# Mutations in a minibinder designed against a Mycobacterium tryptophanase

Target, Mycobacterium tryptophanase (possibly a single domain): MVHDEELKLAWALAGFAEPYLNTVERTNIHVRIGVGETFSAICSLITRIVREGAPLPADLVAALTDWLHGYAGTEDEPRLRELIDHMKSAVRHTPTTPSERDYRWG

Starting binder, 86 residues: SLDLSGFSPEQKKVYREHRSLFYKFLALFLKYVEAVENGEDSSELLEKINKVIELIREVLKKIENPIHAKYYTKALDHAIMDLKKV

Structure prediction before any mutation:
Amino acid sequence: MVHDEELKLAWALAGFAEPYLNTVERTNIHVRIGVGETFSAICSLITRIVREGAPLPADLVAALTDWLHGYAGTEDEPRLRELIDHMKSAVRHTPTTPSERDYRWG
Amino acid sequence: SLDLSGFSPEQKKVYREHRSLFYKFLALFLKYVEAVENGEDSSELLEKINKVIELIREVLKKIENPIHAKYYTKALDHAIMDLKKV
Repeated sequence: MVHDEELKLAWALAGFAEPYLNTVERTNIHVRIGVGETFSAICSLITRIVREGAPLPADLVAALTDWLHGYAGTEDEPRLRELIDHMKSAVRHTPTTPSERDYRWG
Repeated sequence: SLDLSGFSPEQKKVYREHRSLFYKFLALFLKYVEAVENGEDSSELLEKINKVIELIREVLKKIENPIHAKYYTKALDHAIMDLKKV
């Protein structure tokens, strides 16, 4: 993974996640990005976004999918793919009735 | 994450110093938040934080990669904004 692109992705995710983070959590994320620990920051951010059920835009989900390709074969990939797949399911599901919007995270 | 392989010895030292200082900022920041939450005098901690911020700015000037300098400065600026919200 080219670090410069990982930097940009980390900042986009941090901006999206800002409403769900308190001041200490934001500072921790900002420091980790600021010292080049962008993989760790992204992992923390996607975990939080999934936990909150936040509707990540489709272009960011696609960017995460591309990002994860750079980590194929690593021990972290299966867990990260599961999280990203949950995001894809939420983004791609177009509700035709209100009940479809009430899917529970499980 | 950042891989320093292929960097000059001088640049590796700059990045390691930057990392050390930024984590020192975080450690002081967490103590500052705790002091404020407990109603304790936090003025000495804030002085130390401000001195570390200036050291980080000096080290950032030494980073030769312009993309890293830009985004690591952005990270510091955001950390300062977080500090002001305490």

The site was largely helical. Binder helix 1 lay along the target's Val24, Thr27, Val31, Gly34 and Val35, while helix 3 ran from the target's His3 past Leu7 and Trp11 to His30 and Arg26. All structures and effects described here are model predictions, untested by experiment. Each mutant was compared with its parent, the best design up to that point.

## 1. Asp82Glu

Binder Asp82, in helix 3, formed a salt bridge with target Arg26 and hydrogen-bonded to Thr27 and His30. The mutant was predicted to bind more tightly and became the parent. Glu82 kept the salt bridge and touched His30, but now hydrogen-bonded to target Thr23 and lay near the like-charged Glu18. The shift toward Thr23 may have helped, although the contacts alone did not establish the cause.

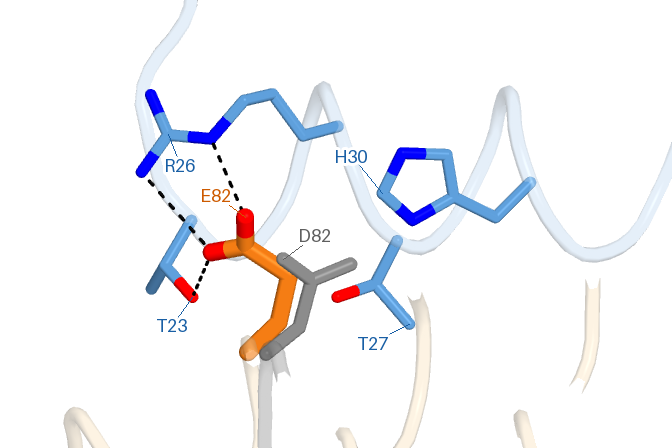
Asp82Glu beside target Thr23, Arg26, Thr27 and His30, with the old side chain gray, the new one orange and target residues blue. These views use one predicted model apiece and draw its polar contacts as dashes; some don't hold up in repeat predictions, and the text doesn't count them.

## 2. His78Lys

Binder His78, in helix 3, rested against target Trp11 and His30. Predicted binding was essentially unchanged, and the parent was retained. Lysine reached both residues, suggesting that its methylene groups could stand in for the imidazole ring.

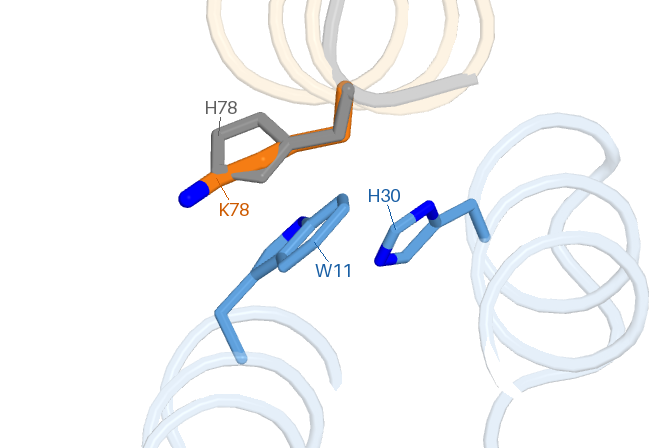
His78Lys with target Trp11 and His30.

## 3. Leu2Ile + Leu30Val

Leu2, in the binder's N-terminal loop, touched and hydrogen-bonded to target His3 and Gly36; Leu30, in helix 1, met target Val24. The mutant was level with the parent by the score and was not kept. Ile2 retained only nonpolar contact with Gly36, and the shorter Val30 merely grazed Val24. New contacts from binder Leu26 to target Thr27 and Asn28, and from binder Tyr72 to target Val35, may have offset these and other losses.

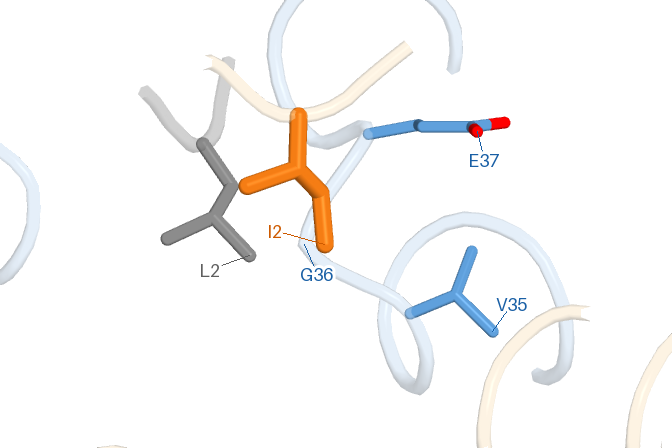
Leu2Ile near target Val35, Gly36 and Glu37, with the old binder superimposed on the new pose.

## 4. Tyr71Val

Binder Tyr71, in helix 3, lay against target Leu7, Lys8 and Trp11. The predicted effect was neutral, so tyrosine stayed. Valine lost Lys8 but kept Leu7 and Trp11, suggesting that a small hydrophobic group was enough for this patch.

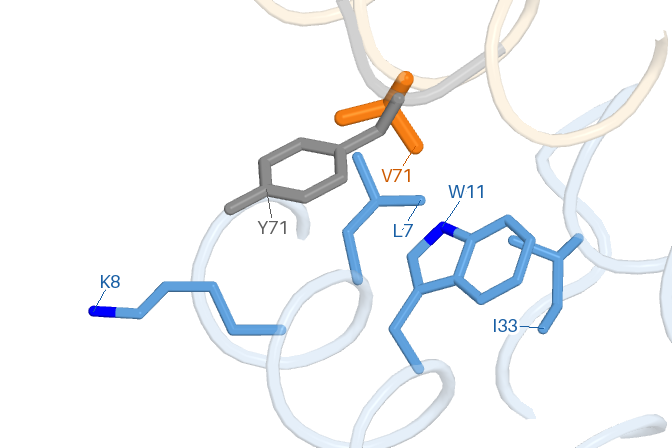
Tyr71Val with target Leu7, Lys8, Trp11 and Ile33.

## 5. His18Asn + Ala75Ser

Binder His18, in helix 1, hydrogen-bonded to the backbone of target Gly34, and Ala75, in helix 3, touched target Trp11. Predicted binding was stronger, and both mutations were carried forward.

Asn18 preserved the Gly34 bond, while Ser75 contacted target His30 and Ile33 instead of Trp11. Binder Leu26 gained contact with target Asn28, although binder Tyr72 lost its bond to target His3 and Glu82 lost its contact with His30 and a backbone bond to Thr23. A closer fit around target residues 30 to 34 is a plausible reason, but neither mutation was tested alone.

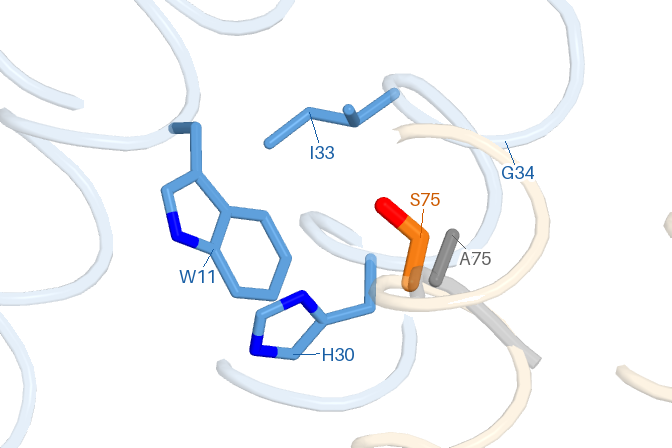
Ala75Ser with target Trp11, His30, Ile33 and Gly34.

## 6. Val33Leu

Binder Val33, in helix 1, contacted target Val24. The mutant was predicted to bind about as tightly as the parent and was set aside. Leucine only brushed target Thr23 and Val24, while binder Phe25 and Phe29 lost contact with target Val31 and Val24, respectively. Close packing at this edge apparently mattered little.

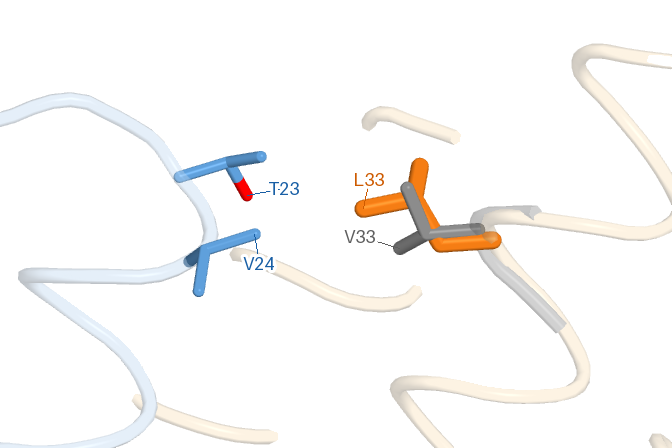
Val33Leu with target Thr23 and Val24.

## 7. Phe25Tyr

Binder Phe25, in helix 1, leaned on target Val31. Adding the hydroxyl left predicted binding much the same, and the parent stood. Tyrosine made only marginal contact with target Thr27 and Val31, a change perhaps tolerated because binder Phe22, Tyr23 and Leu26 also covered Val31.

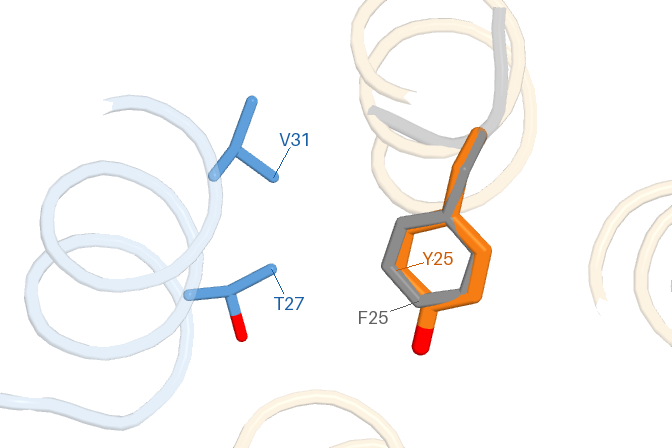
Phe25Tyr with target Thr27 and Val31.

## 8. His78Arg

The parent's His78 lay against target Trp11 and His30. The mutant was equivalent by the score and was not adopted. Like lysine, arginine kept both contacts without forming a salt bridge, so a full positive charge seemed to add nothing here.

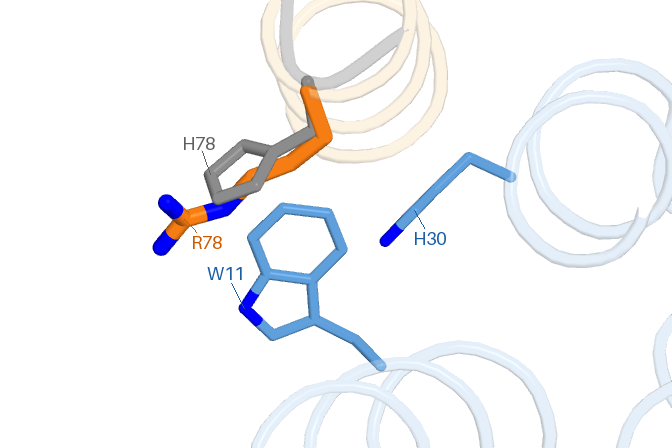
His78Arg with target Trp11 and His30.

## 9. Lys74Glu

Binder Lys74, in helix 3, touched target Trp11. Reversing its charge had no appreciable predicted effect, and lysine was retained. Glutamate also met Trp11, probably through its aliphatic portion, which would explain the indifference to charge. Elsewhere, binder Ser1 gained a hydrogen bond to the backbone of target Phe39.

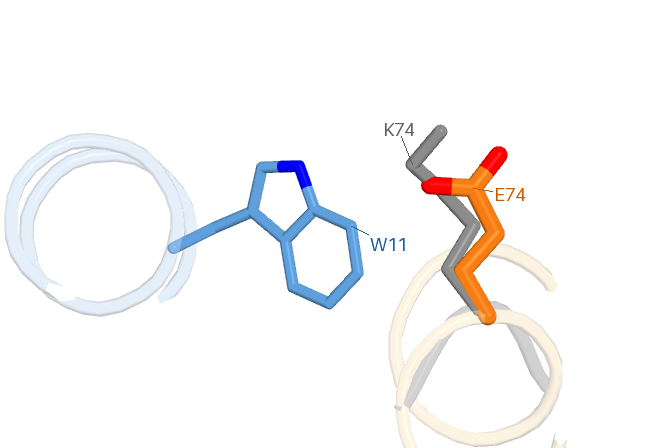
Lys74Glu with target Trp11.

## 10. Phe29Trp + Ser75Thr

Binder Phe29, in helix 1, covered target Thr23, Val24 and Thr27, while Ser75 sat against target His30 and Ile33. The mutant was predicted to bind more weakly and was discarded.

Both new residues kept these partners, and Thr75 added Trp11. However, binder Tyr23, Leu26 and Leu30 lost packing against target Glu37, Asn28 and Val24, respectively. The added bulk may have eased helix 1 away from the target, but the effect could not be assigned to either mutation.

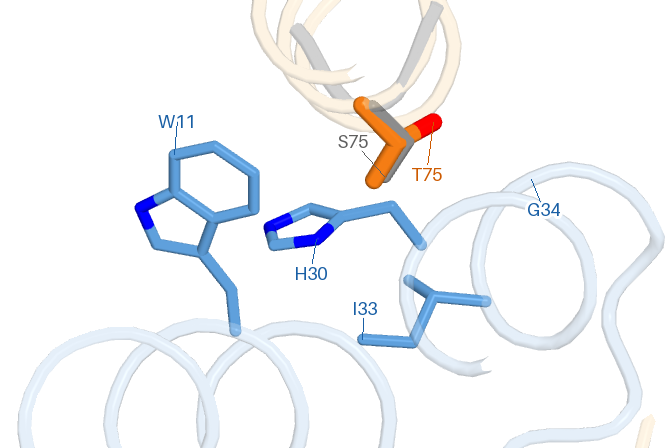
Ser75Thr with target Trp11, His30, Ile33 and Gly34.

## 11. Glu82Leu

Binder Glu82 made a salt bridge with target Arg26 and a hydrogen bond with Thr23, close to the acidic Glu18. Predicted binding was comparable, and glutamate stayed. Leucine made nonpolar contact with target Thr23, Arg26 and Thr27. Binder Ser75 gained a hydrogen bond to target His30, and binder His78 left Trp11 and bonded to Glu18. These gains, with relief of the charge repulsion, may have balanced the lost salt bridge.

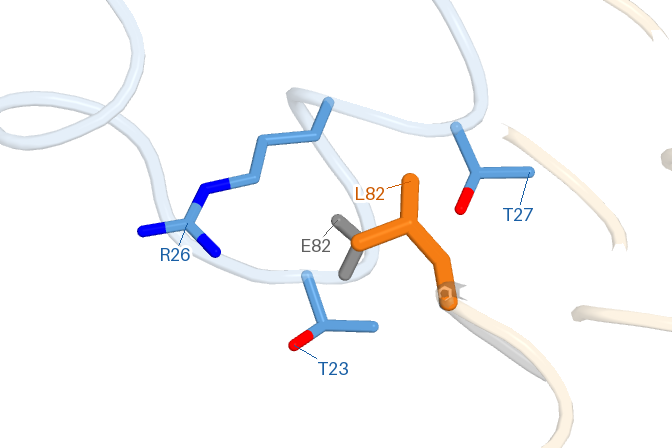
Glu82Leu with target Thr23, Arg26 and Thr27.

## 12. Lys74Phe

The parent's Lys74 bordered the indole of target Trp11. The predicted effect was negligible, and the mutation was dropped. Phenylalanine made the same contact as lysine and glutamate, suggesting that this position offered no special reward for an aromatic ring.

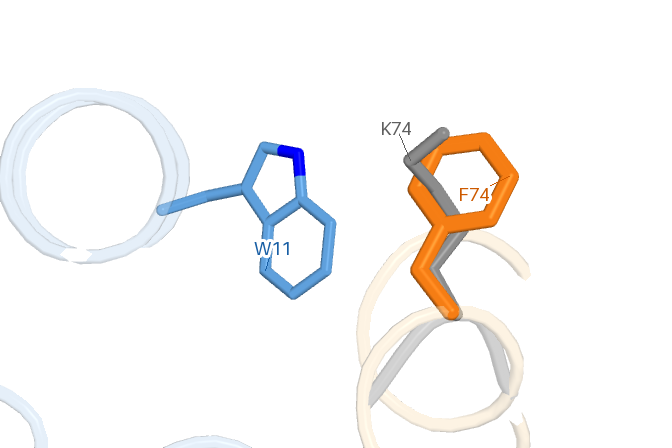
Lys74Phe with target Trp11.

## 13. Phe25Tyr + Phe29Asp

In binder helix 1, Phe25 touched target Val31, and Phe29 touched target Thr23, Val24 and Thr27. The mutant matched the parent by the score but did not replace it. Tyr25 again skimmed Thr27 and Val31, Asp29 scarcely reached Thr27, and binder Leu30 lost target Val24. The contacts did not explain why so much lost packing was tolerated; this part of the interface may have contributed little.

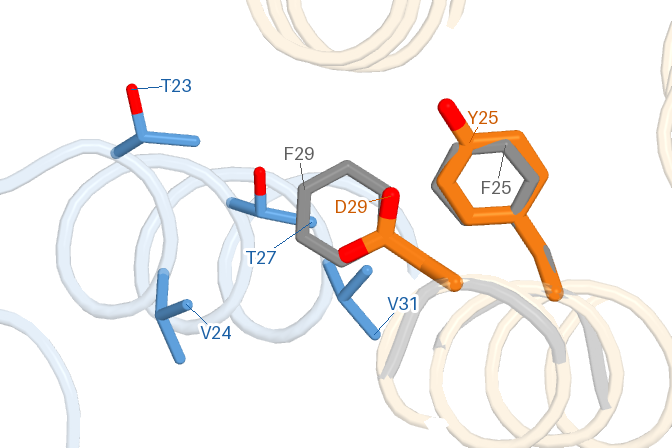
Phe25Tyr + Phe29Asp with target Thr23, Val24, Thr27 and Val31.

## 14. Leu4Ile + Glu37Lys

Neither binder Leu4, in the N-terminal loop, nor binder Glu37, in helix 1, touched the target consistently. Predicted binding hardly differed, and the parent was kept. Both replacements also stayed clear of the target, which probably explains the result.

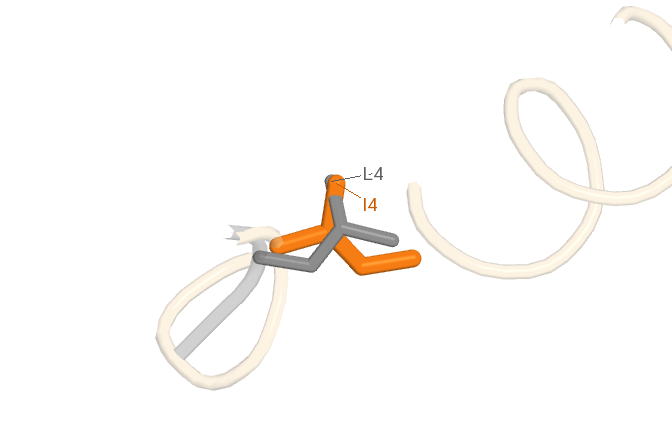
Leu4Ile, with no target residue close enough to be drawn.

## 15. Glu82Asp

This mutation restored the starting residue in place of binder Glu82, which paired with target Arg26 and hydrogen-bonded to Thr23. The predicted effect was neutral, and glutamate remained. Aspartate lost the hydrogen bond but kept the salt bridge and, unlike in the starting design, touched Thr23. Glutamate's earlier advantage therefore seemed to depend on the surrounding design rather than on length alone.

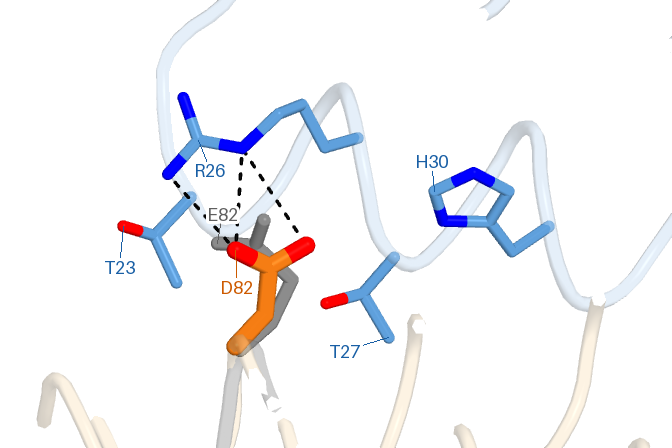
Glu82Asp with target Thr23, Arg26, Thr27 and His30.

## 16. Ala79Ser

Binder Ala79, in helix 3, lay just within reach of target Thr27 and His30. The mutant was predicted to bind similarly and was not retained. Serine lightly touched these residues and Val31, but its hydroxyl found no target partner, so it probably had little to contribute.

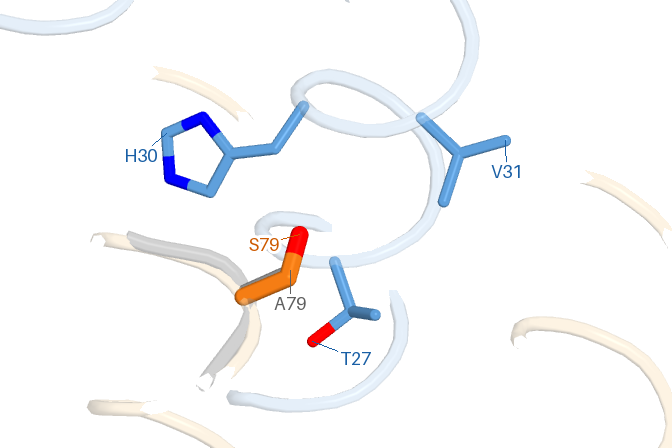
Ala79Ser with target Thr27, His30 and Val31.

## 17. Ser1Met

Ser1, at the binder's N-terminus, made a backbone hydrogen bond with target Glu6. The mutant was on a par with the parent by the score, and serine stayed. Methionine lost the bond and only grazed target His3, Gly36 and Glu37, consistent with a loosely held terminus.

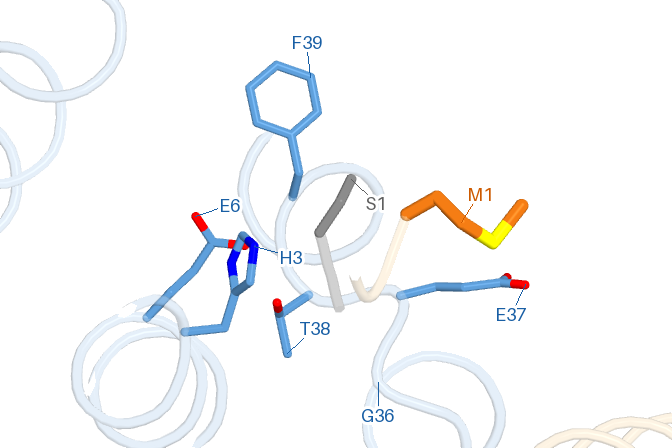
Ser1Met with target His3, Glu6, Gly36, Glu37, Thr38 and Phe39.

## Final design and preferences of the site

The best design was mutant 5, carrying His18Asn + Ala75Ser + Asp82Glu. It was far superior to the starting binder by the score, and its interface was predicted with confidence.

Final binder: SLDLSGFSPEQKKVYRENRSLFYKFLALFLKYVEAVENGEDSSELLEKINKVIELIREVLKKIENPIHAKYYTKSLDHAIMELKKV

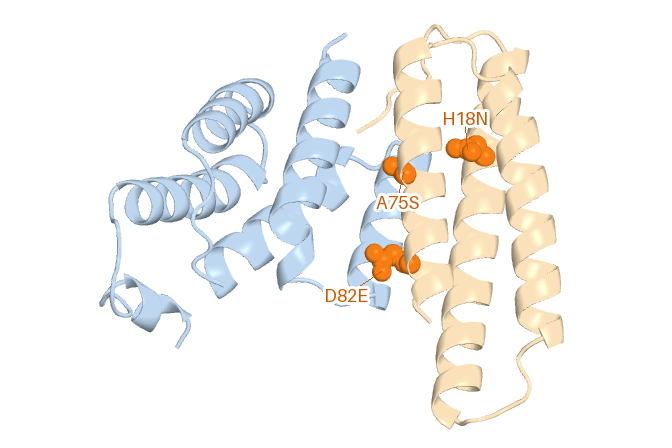
The final complex, with the target pale blue, the binder pale orange and side chains that differ from the start as orange spheres.

The predictions favored hydrophobic and aromatic cover for the target's Val31, Gly34 and Val35, supplied by binder Phe22, Tyr23 and Leu26, with Tyr72 spanning target Leu7, Gly34 and Gly36. Binder Arg19 and Tyr23 provided polar partners for target Glu37. None of these binder residues was mutated, so their importance was inferred from contacts alone.

The preferred design combined Asn18, hydrogen-bonded to the target's Gly34 backbone, with a small Ser75 against target His30 and Ile33. Binder position 82 was best placed against target Thr23 and Arg26, where glutamate, aspartate and leucine were comparable in the final background. Around target Trp11, binder position 71 accepted tyrosine or valine, and positions 74 and 78 accepted varied side chains long enough to reach the ring.

The predictions gave no reward for adding positive charge or aromatic bulk beside Trp11, or for the changes at the binder's N-terminus and opposite target Val24. The combination they argued against was enlarging binder positions 29 and 75 together, to tryptophan and threonine, which coincided with lost packing along helix 1.